# Fitting a nanobody to a nucleotidyltransferase domain

An isoleucine sits near the end of a helix, its hydrocarbon side chain flanked in sequence by an asparagine and a lysine. It belongs to our target, a polymerase beta nucleotidyltransferase domain-containing protein from unclassified Spirochaetota, of which the sequence below may be a single domain. The binder is a nanobody.

Target: MRNKQFIKDIKHELEEEFGDLIYRVTLFGSRVARSAHNDSDYDVLIVLRKIIGWRAKDKIFDAIALLNIKYDCIIDAHIVAEPELLMLKGKQPYIQAALKTGVTA

Starting nanobody: QVQLQESGGGLVQPGGSLRLSCAASGSISSFDALGWYRQPPGKQREWVATISSSGRTKYADSVKGRFAISRDNAKNTVYLQMNDLKPEDTAVYYCNAASRRQVSWGQGTQVTVSS

Predicted complex (target, then binder):
Amino acid sequence: MRNKQFIKDIKHELEEEFGDLIYRVTLFGSRVARSAHNDSDYDVLIVLRKIIGWRAKDKIFDAIALLNIKYDCIIDAHIVAEPELLMLKGKQPYIQAALKTGVTA
Amino acid sequence: QVQLQESGGGLVQPGGSLRLSCAASGSISSFDALGWYRQPPGKQREWVATISSSGRTKYADSVKGRFAISRDNAKNTVYLQMNDLKPEDTAVYYCNAASRRQVSWGQGTQVTVSS
Repeated sequence: MRNKQFIKDIKHELEEEFGDLIYRVTLFGSRVARSAHNDSDYDVLIVLRKIIGWRAKDKIFDAIALLNIKYDCIIDAHIVAEPELLMLKGKQPYIQAALKTGVTA
Repeated sequence: QVQLQESGGGLVQPGGSLRLSCAASGSISSFDALGWYRQPPGKQREWVATISSSGRTKYADSVKGRFAISRDNAKNTVYLQMNDLKPEDTAVYYCNAASRRQVSWGQGTQVTVSS
């Protein structure tokens, strides 16, 4: 429950700035597999509706930095576009595992 | 590691202004974001404001329009300009700084808003 609410809040924050560009936001890694009591980073996969350039990606990472302060946490963000899910980048094991077993908002 | 030290707190009347400073022992440009929190008497620490390395800011609803966060990379200092202060703004104010792997906190400075 806490993981689902956290990831919903993160998605909402990103949608406020980037609108429809944000398709899915998925929490994965040690936070999903283990107790949230650990001090581990929040591994977050951000799926965008389209491929974007590096300047647009920088704006997303900048927004993540603001969220790290606001939520007093460390978000390790991984960005992929929906079209890339069918390409080599999207077929990486950690992305496939996140999509299969992660907590999505 | 980088140490943070707040200053500029004190006693002020309602409606008054204060500017808090947070001096860093090293470069603040190495952090992705810097921020201010406060802890009111008997309450949990609460987020106040954040500024990113690119200068983008966010504020808690309770301080929007009254507080302004800023940074001066050359002086390795983060500021919080607090205007139109209210008794409920009374708190110990902390600055913090976050990079990808590290969060650093200051020692705090007391702000008291009272008649």

The structures here are computed, and every effect on binding is a prediction drawn from them rather than a measurement. Residues are numbered sequentially along each chain, without an antibody numbering scheme. Each variant is compared with the best design so far, called the incumbent, and all substitutions are in the nanobody.

## 1. A33S and G35S

Two small CDR1 residues become serines. The starting design has no reliable placement on the target, so neither has known contacts.

The variant underperforms in silico. Its placement is also uncertain, leaving no contacts to explain the result, and the starting design remains the incumbent.

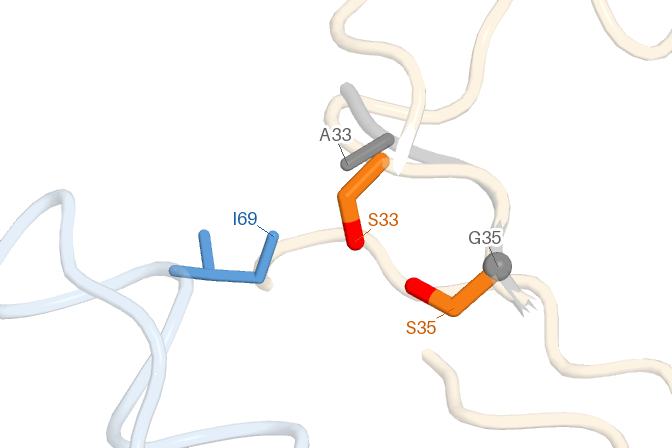
A33S and G35S near target I69, with the old binder laid onto the new pose; in close-ups, old side chains are gray, new ones orange and target residues blue. Only one of the repeated predictions is pictured each time, with dashes for its possible hydrogen bonds; only those that persist from model to model count as bonds in the text.

## 2. T50V

In CDR2, T50 trades its hydroxyl for a methyl group. Its previous contacts are likewise unknown.

Computed binding goes up, and this variant becomes the incumbent. The nanobody now has a defined pose, with V50 resting against L66 and I69 of the target's helix. Valine and threonine have nearly the same shape, so the likely benefit is that no polar group has to be buried against these hydrophobic residues.

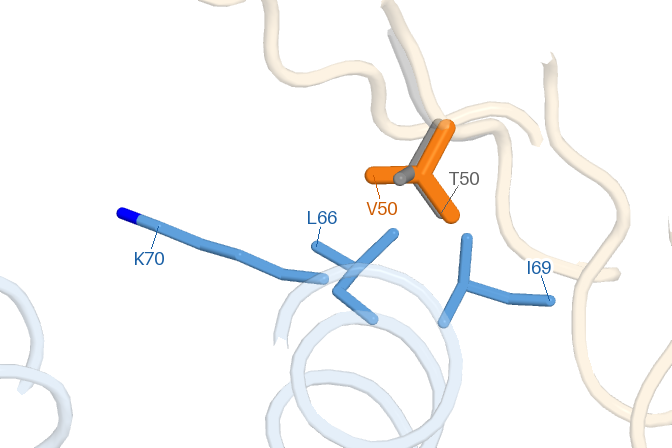
T50V with target L66, I69 and K70.

## 3. D32I and L34W

Both substitutions add hydrophobic surface to CDR1. In the incumbent, D32 grazes target A65 and L34 grazes target I69.

The modelled interaction is essentially unchanged, and neither is kept. I32 packs against A65, while W34 still only brushes I69. Elsewhere, binder N96 settles against I69 and the backbone of binder S99 hydrogen-bonds to target N68. These added contacts bring no net predicted gain.

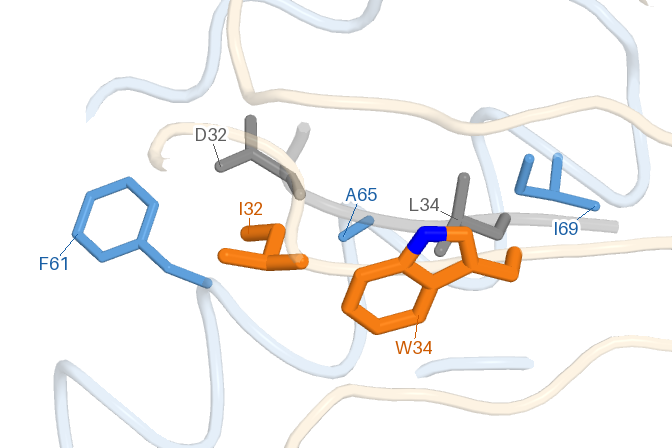
D32I and L34W with target F61, A65 and I69.

## 4. G35A

This substitution adds one methyl group to a CDR1 glycine lying just within reach of target I69.

The variant is a far poorer predicted binder and can no longer be placed reliably. There may be no room for a side chain beside I69, or the nanobody may need glycine's backbone freedom here. Either would fit the earlier variant containing G35S.

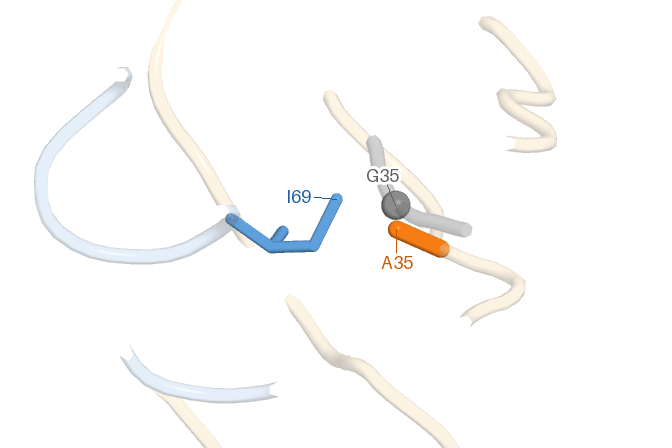
G35A with target I69.

## 5. S52I and S54R

Both of these CDR2 serines hydrogen-bond to target D62, and S52 also lies against target L66.

Computed binding goes down. I52 packs against D62, A65 and L66, and R54 forms a salt bridge with D62. Binder A33 gains contact with I69, but binder Y37 loses its packing there, and binder K58 approaches the like-charged target K70. Replacing the small hydrogen-bond donors may shift the nanobody unfavorably, though we cannot say which substitution is responsible.

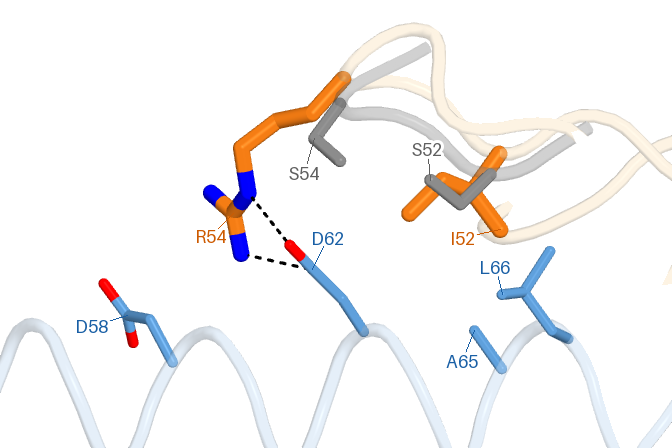
S52I and S54R with target D58, D62, A65 and L66.

## 6. S54D and K58I

Also in CDR2, S54 hydrogen-bonds to target D62, while K58 forms a salt bridge with target E13 and lies along L66.

The modelled interaction gets much weaker, and the pose becomes uncertain. An aspartate facing D62 would replace a hydrogen bond with repulsion, a plausible cause, although K58I may contribute.

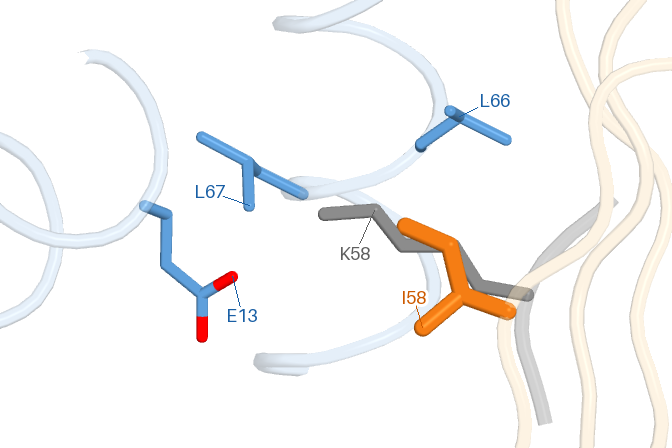
K58I with target E13, L66 and L67.

## 7. A33E and S52T

A33 in CDR1 rests on target A65. S52 in CDR2 hydrogen-bonds to target D62 and touches L66.

This variant underperforms badly in silico, with no dependable pose. Glutamate may be too large and too charged for a spot against A65. Threonine keeps a hydroxyl but branches close to the backbone, as I52 does, and could crowd the helix. The pair does not separate these explanations.

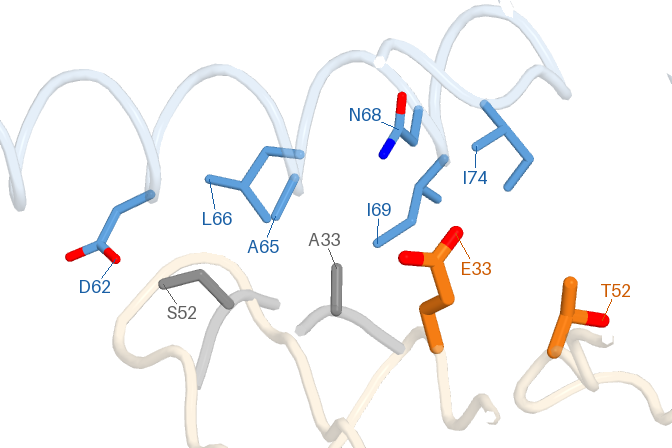
A33E and S52T with target D62, A65, L66, N68, I69 and I74.

## 8. L34F and N96Y

Aromatic rings replace L34 in CDR1 and N96 in CDR3, each of which makes only glancing contact with target I69.

Computed binding drops sharply, and the model cannot settle on a pose. Position 34 accepts the larger tryptophan in variant 3, so suspicion falls on Y96 crowding I69, although it is not tested alone.

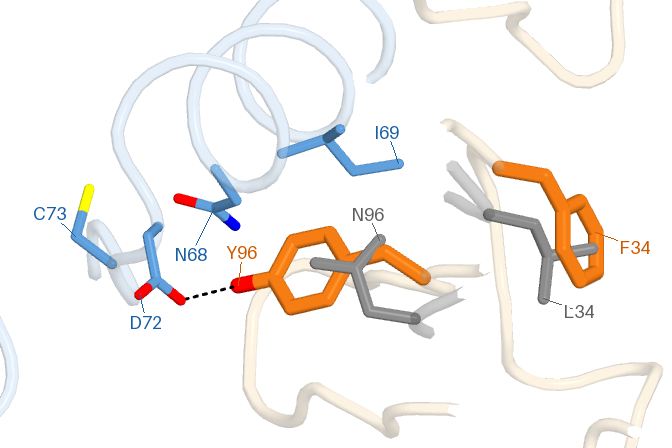
N96Y and L34F with target N68, I69, D72 and C73.

## 9. N96I and Q102F

Two polar CDR3 residues become hydrophobic. N96 lightly touches target I69, and Q102 lightly touches target I74 on a nearby strand.

The variant performs about as well as the incumbent in silico and is set aside. I96 packs against I69, while F102 stays peripheral. Binder A33 gains contact with I69 and W105 with target D72, but binder W47 loses I69 and Y37 loses its hydrogen bond to the D72 backbone. Gains and losses may simply cancel.

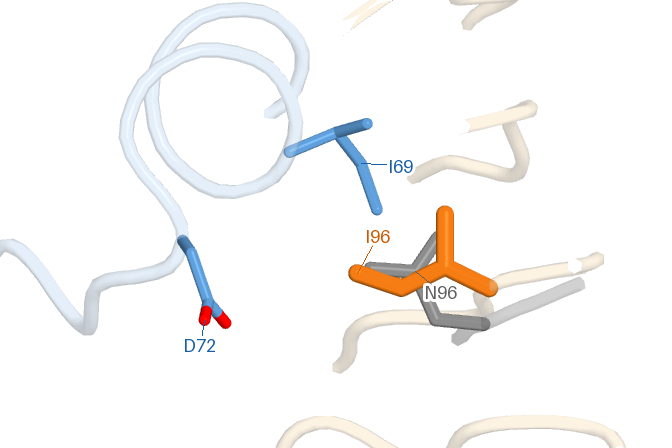
N96I with target I69 and D72.

## 10. F31L and A98L

F31 in CDR1 has no consistent contact with the target. A98 in CDR3 packs against target I69.

The variant is a better predicted binder, and both substitutions join T50V in the incumbent. L98 reaches across A65, N68 and I69, and binder R101 now packs against target I74 and D76. Since L31 still makes no consistent contact, fuller coverage of the helix by L98 is the likelier explanation, though an indirect effect of F31L remains possible.

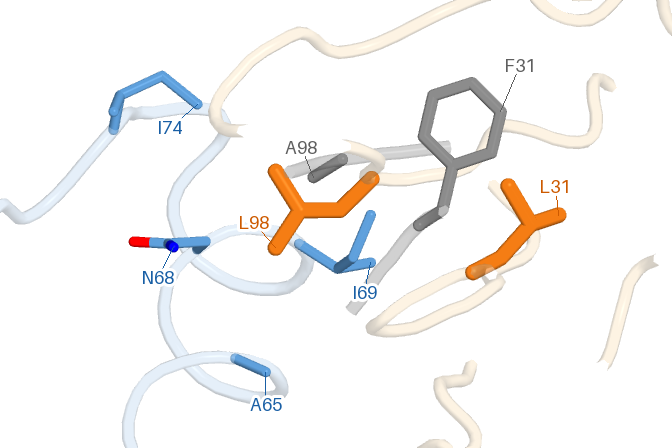
A98L and F31L with target A65, N68, I69 and I74.

## 11. L34M and K58L

In this incumbent, L34 in CDR1 makes no lasting target contact. K58 in CDR2 still pairs with target E13 and lies against L66.

The modelled interaction gets stronger, and both substitutions are carried forward. L58 keeps the L66 contact without the salt bridge, and M34 stays off the target. Binder R56 gains a hydrogen bond to the backbone of target K59 and W105 packs against D72, while W47 loses contact with I69.

Leucine may suit L66 better than lysine does, though M34 could help indirectly. The E13 salt bridge appears dispensable, which shifts suspicion in variant 6 toward D54 or the shape of isoleucine.

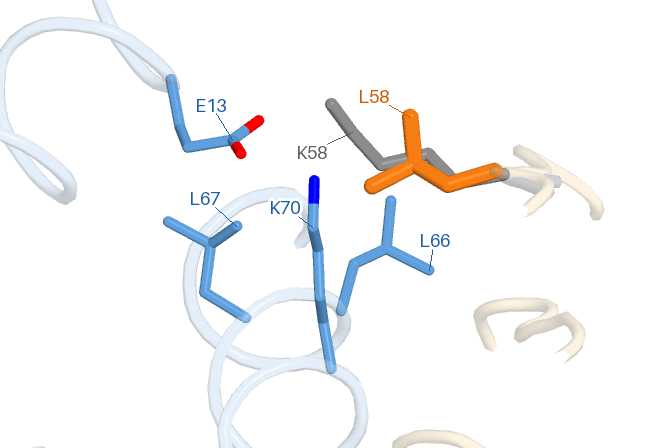
K58L with target E13, L66, L67 and K70.

## 12. L98Q and R101H

In CDR3, L98 covers target A65, N68 and I69. R101 now forms salt bridges with target D41 and D76 and also packs against the latter.

The variant underperforms in silico. Q98 keeps N68 and hydrogen-bonds to the backbone of target C73, but gives up A65 and I69. H101 only brushes D41 and I74. Binder W47 regains I69 as W105 loses D72. Both the lost hydrophobic cover and the lost charge pairing probably matter, in unknown proportions.

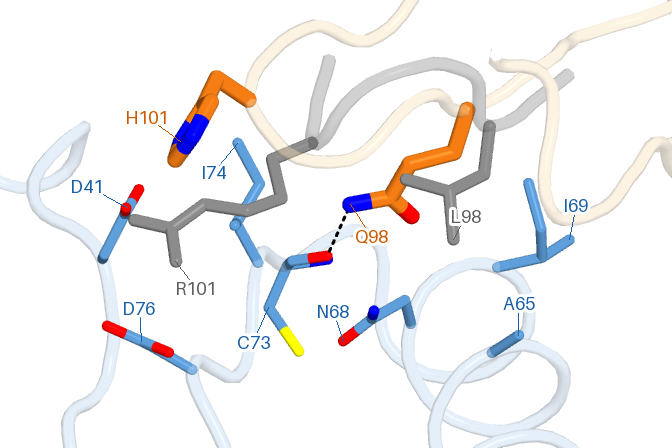
L98Q and R101H with target D41, A65, N68, I69, C73, I74 and D76.

## 13. S54K and R56V

S54 hydrogen-bonds to target D62. Its CDR2 neighbor R56 forms salt bridges with target E17 and D62, packs against E17 and L66, and hydrogen-bonds to the K59 backbone.

Computed binding holds roughly level, so the incumbent stays. V56 keeps only L66, while K54 lies against target D58 and D62 and forms a salt bridge with D58. The lysine may compensate for the arginine by presenting positive charge to another part of this acidic patch.

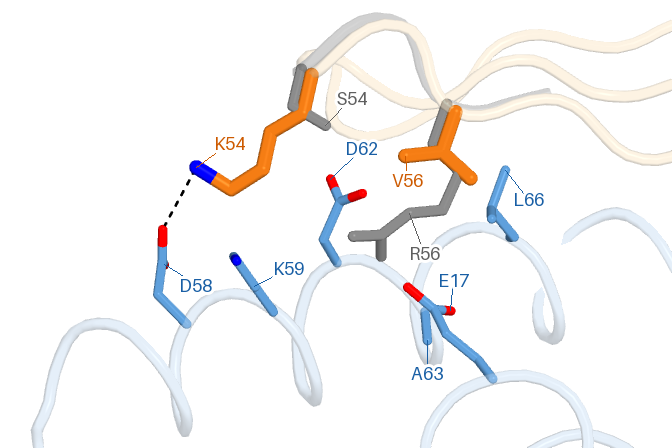
R56V and S54K with target E17, D58, K59, D62, A63 and L66.

## 14. V103S

V103 in CDR3 makes only faint contact with target I69, D72, C73 and I74.

With serine there, the nanobody is a poorer predicted binder. S103 just reaches D72, binder N96 loses its packing on I69, and binder L98 loses A65. Valine probably helps hold CDR3 in a shape that lets these other residues meet the helix.

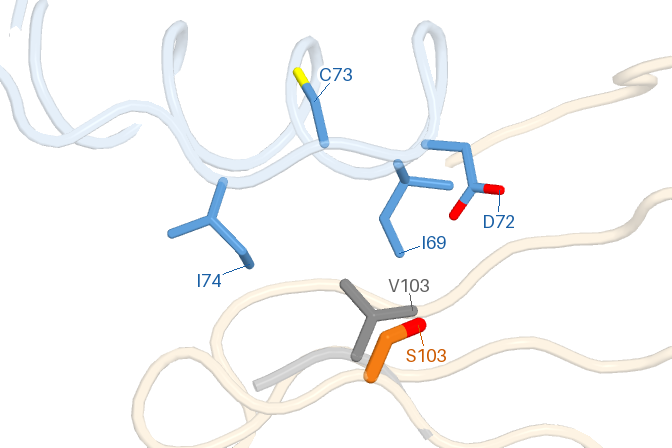
V103S with target I69, D72, C73 and I74.

## 15. A33V and R101K

A33 in CDR1 packs against target A65, and R101 in CDR3 bridges target D41 and D76.

The modelled interaction gets far weaker. V33 touches A65, L66 and I69, while K101 pairs with D76 and packs against I74 but loses D41. Lysine may be unable to span both aspartates as arginine's broad charged group does. Valine may also overfill a tight space, as every variant that enlarges A33 fares worse, though always with a second substitution.

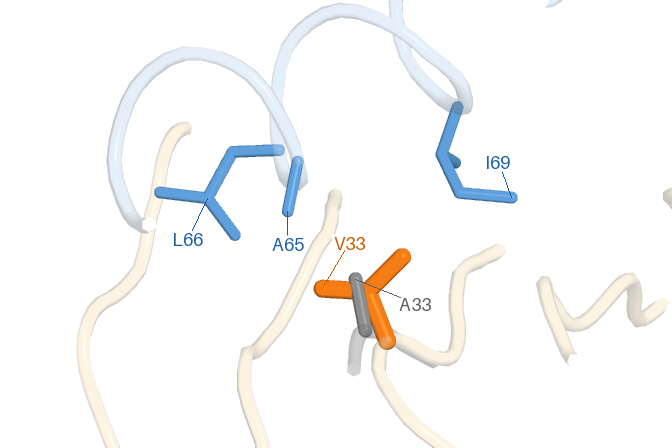
A33V with target A65, L66 and I69.

## 16. S99A

This substitution removes the hydroxyl from S99, a CDR3 residue with no persistent target contact.

Computed binding stays about the same, and the incumbent is retained. A99 also stays clear of the target, suggesting that the hydroxyl contributes little.

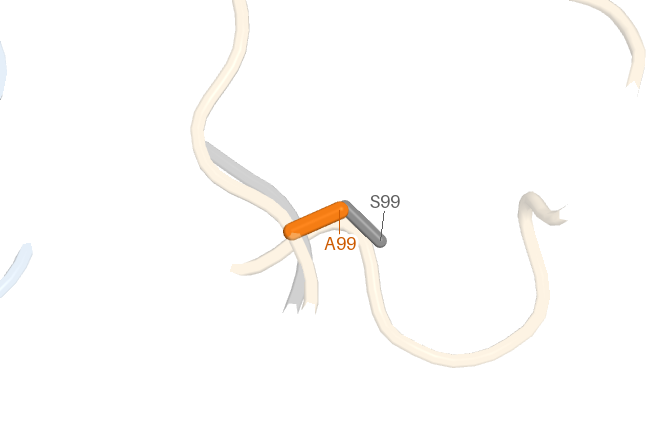
S99A, with no target residue close enough to be drawn.

## What this target asks of a binder

The best design is variant 11, carrying F31L, L34M, T50V, K58L and A98L. It is a far better predicted binder than the start, and its interface is modelled with confidence.

Final nanobody: QVQLQESGGGLVQPGGSLRLSCAASGSISSLDAMGWYRQPPGKQREWVAVISSSGRTLYADSVKGRFAISRDNAKNTVYLQMNDLKPEDTAVYYCNALSRRQVSWGQGTQVTVSS

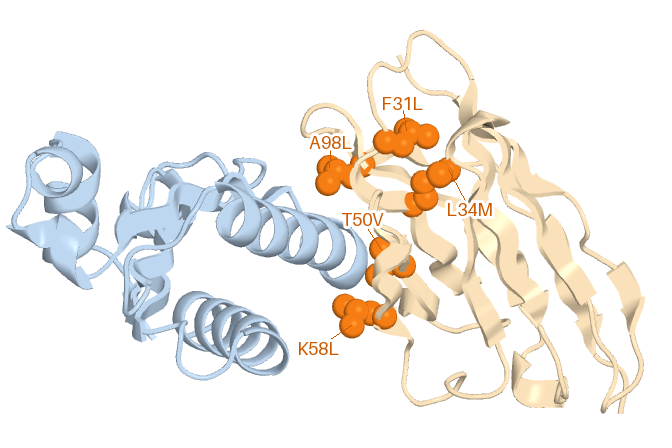
The final complex, with the target pale blue, the binder pale orange and side chains that differ from the start as orange spheres.

The predictions favor aliphatic cover for the target's A65, L66 and I69, supplied by binder V50, L58 and L98. V50 has the clearest support, since it is introduced alone. Binder A33 and N96 add to the packing, and V103 appears to brace CDR3. From the framework, Y37 packs against I69 and hydrogen-bonds to the backbone of I69, K70 and D72, while W47 lies against K70 and W105 against D72.

Around this center, the predictions favor hydrogen-bond donors and positive charge facing the target's acidic residues. Binder S52 and S54 meet D62, R56 meets E17 and D62, and R101 spans D41 and D76. The CDR2 charge seems movable, whereas both variants that replace R101 fare worse.

The predictions argue against replacing binder G35 or putting serine at 103. Less certainly, because the evidence comes from paired substitutions, they disfavor larger residues at 33, branched ones at 52, negative charge at 54, an aromatic ring at 96 and a polar residue at 98.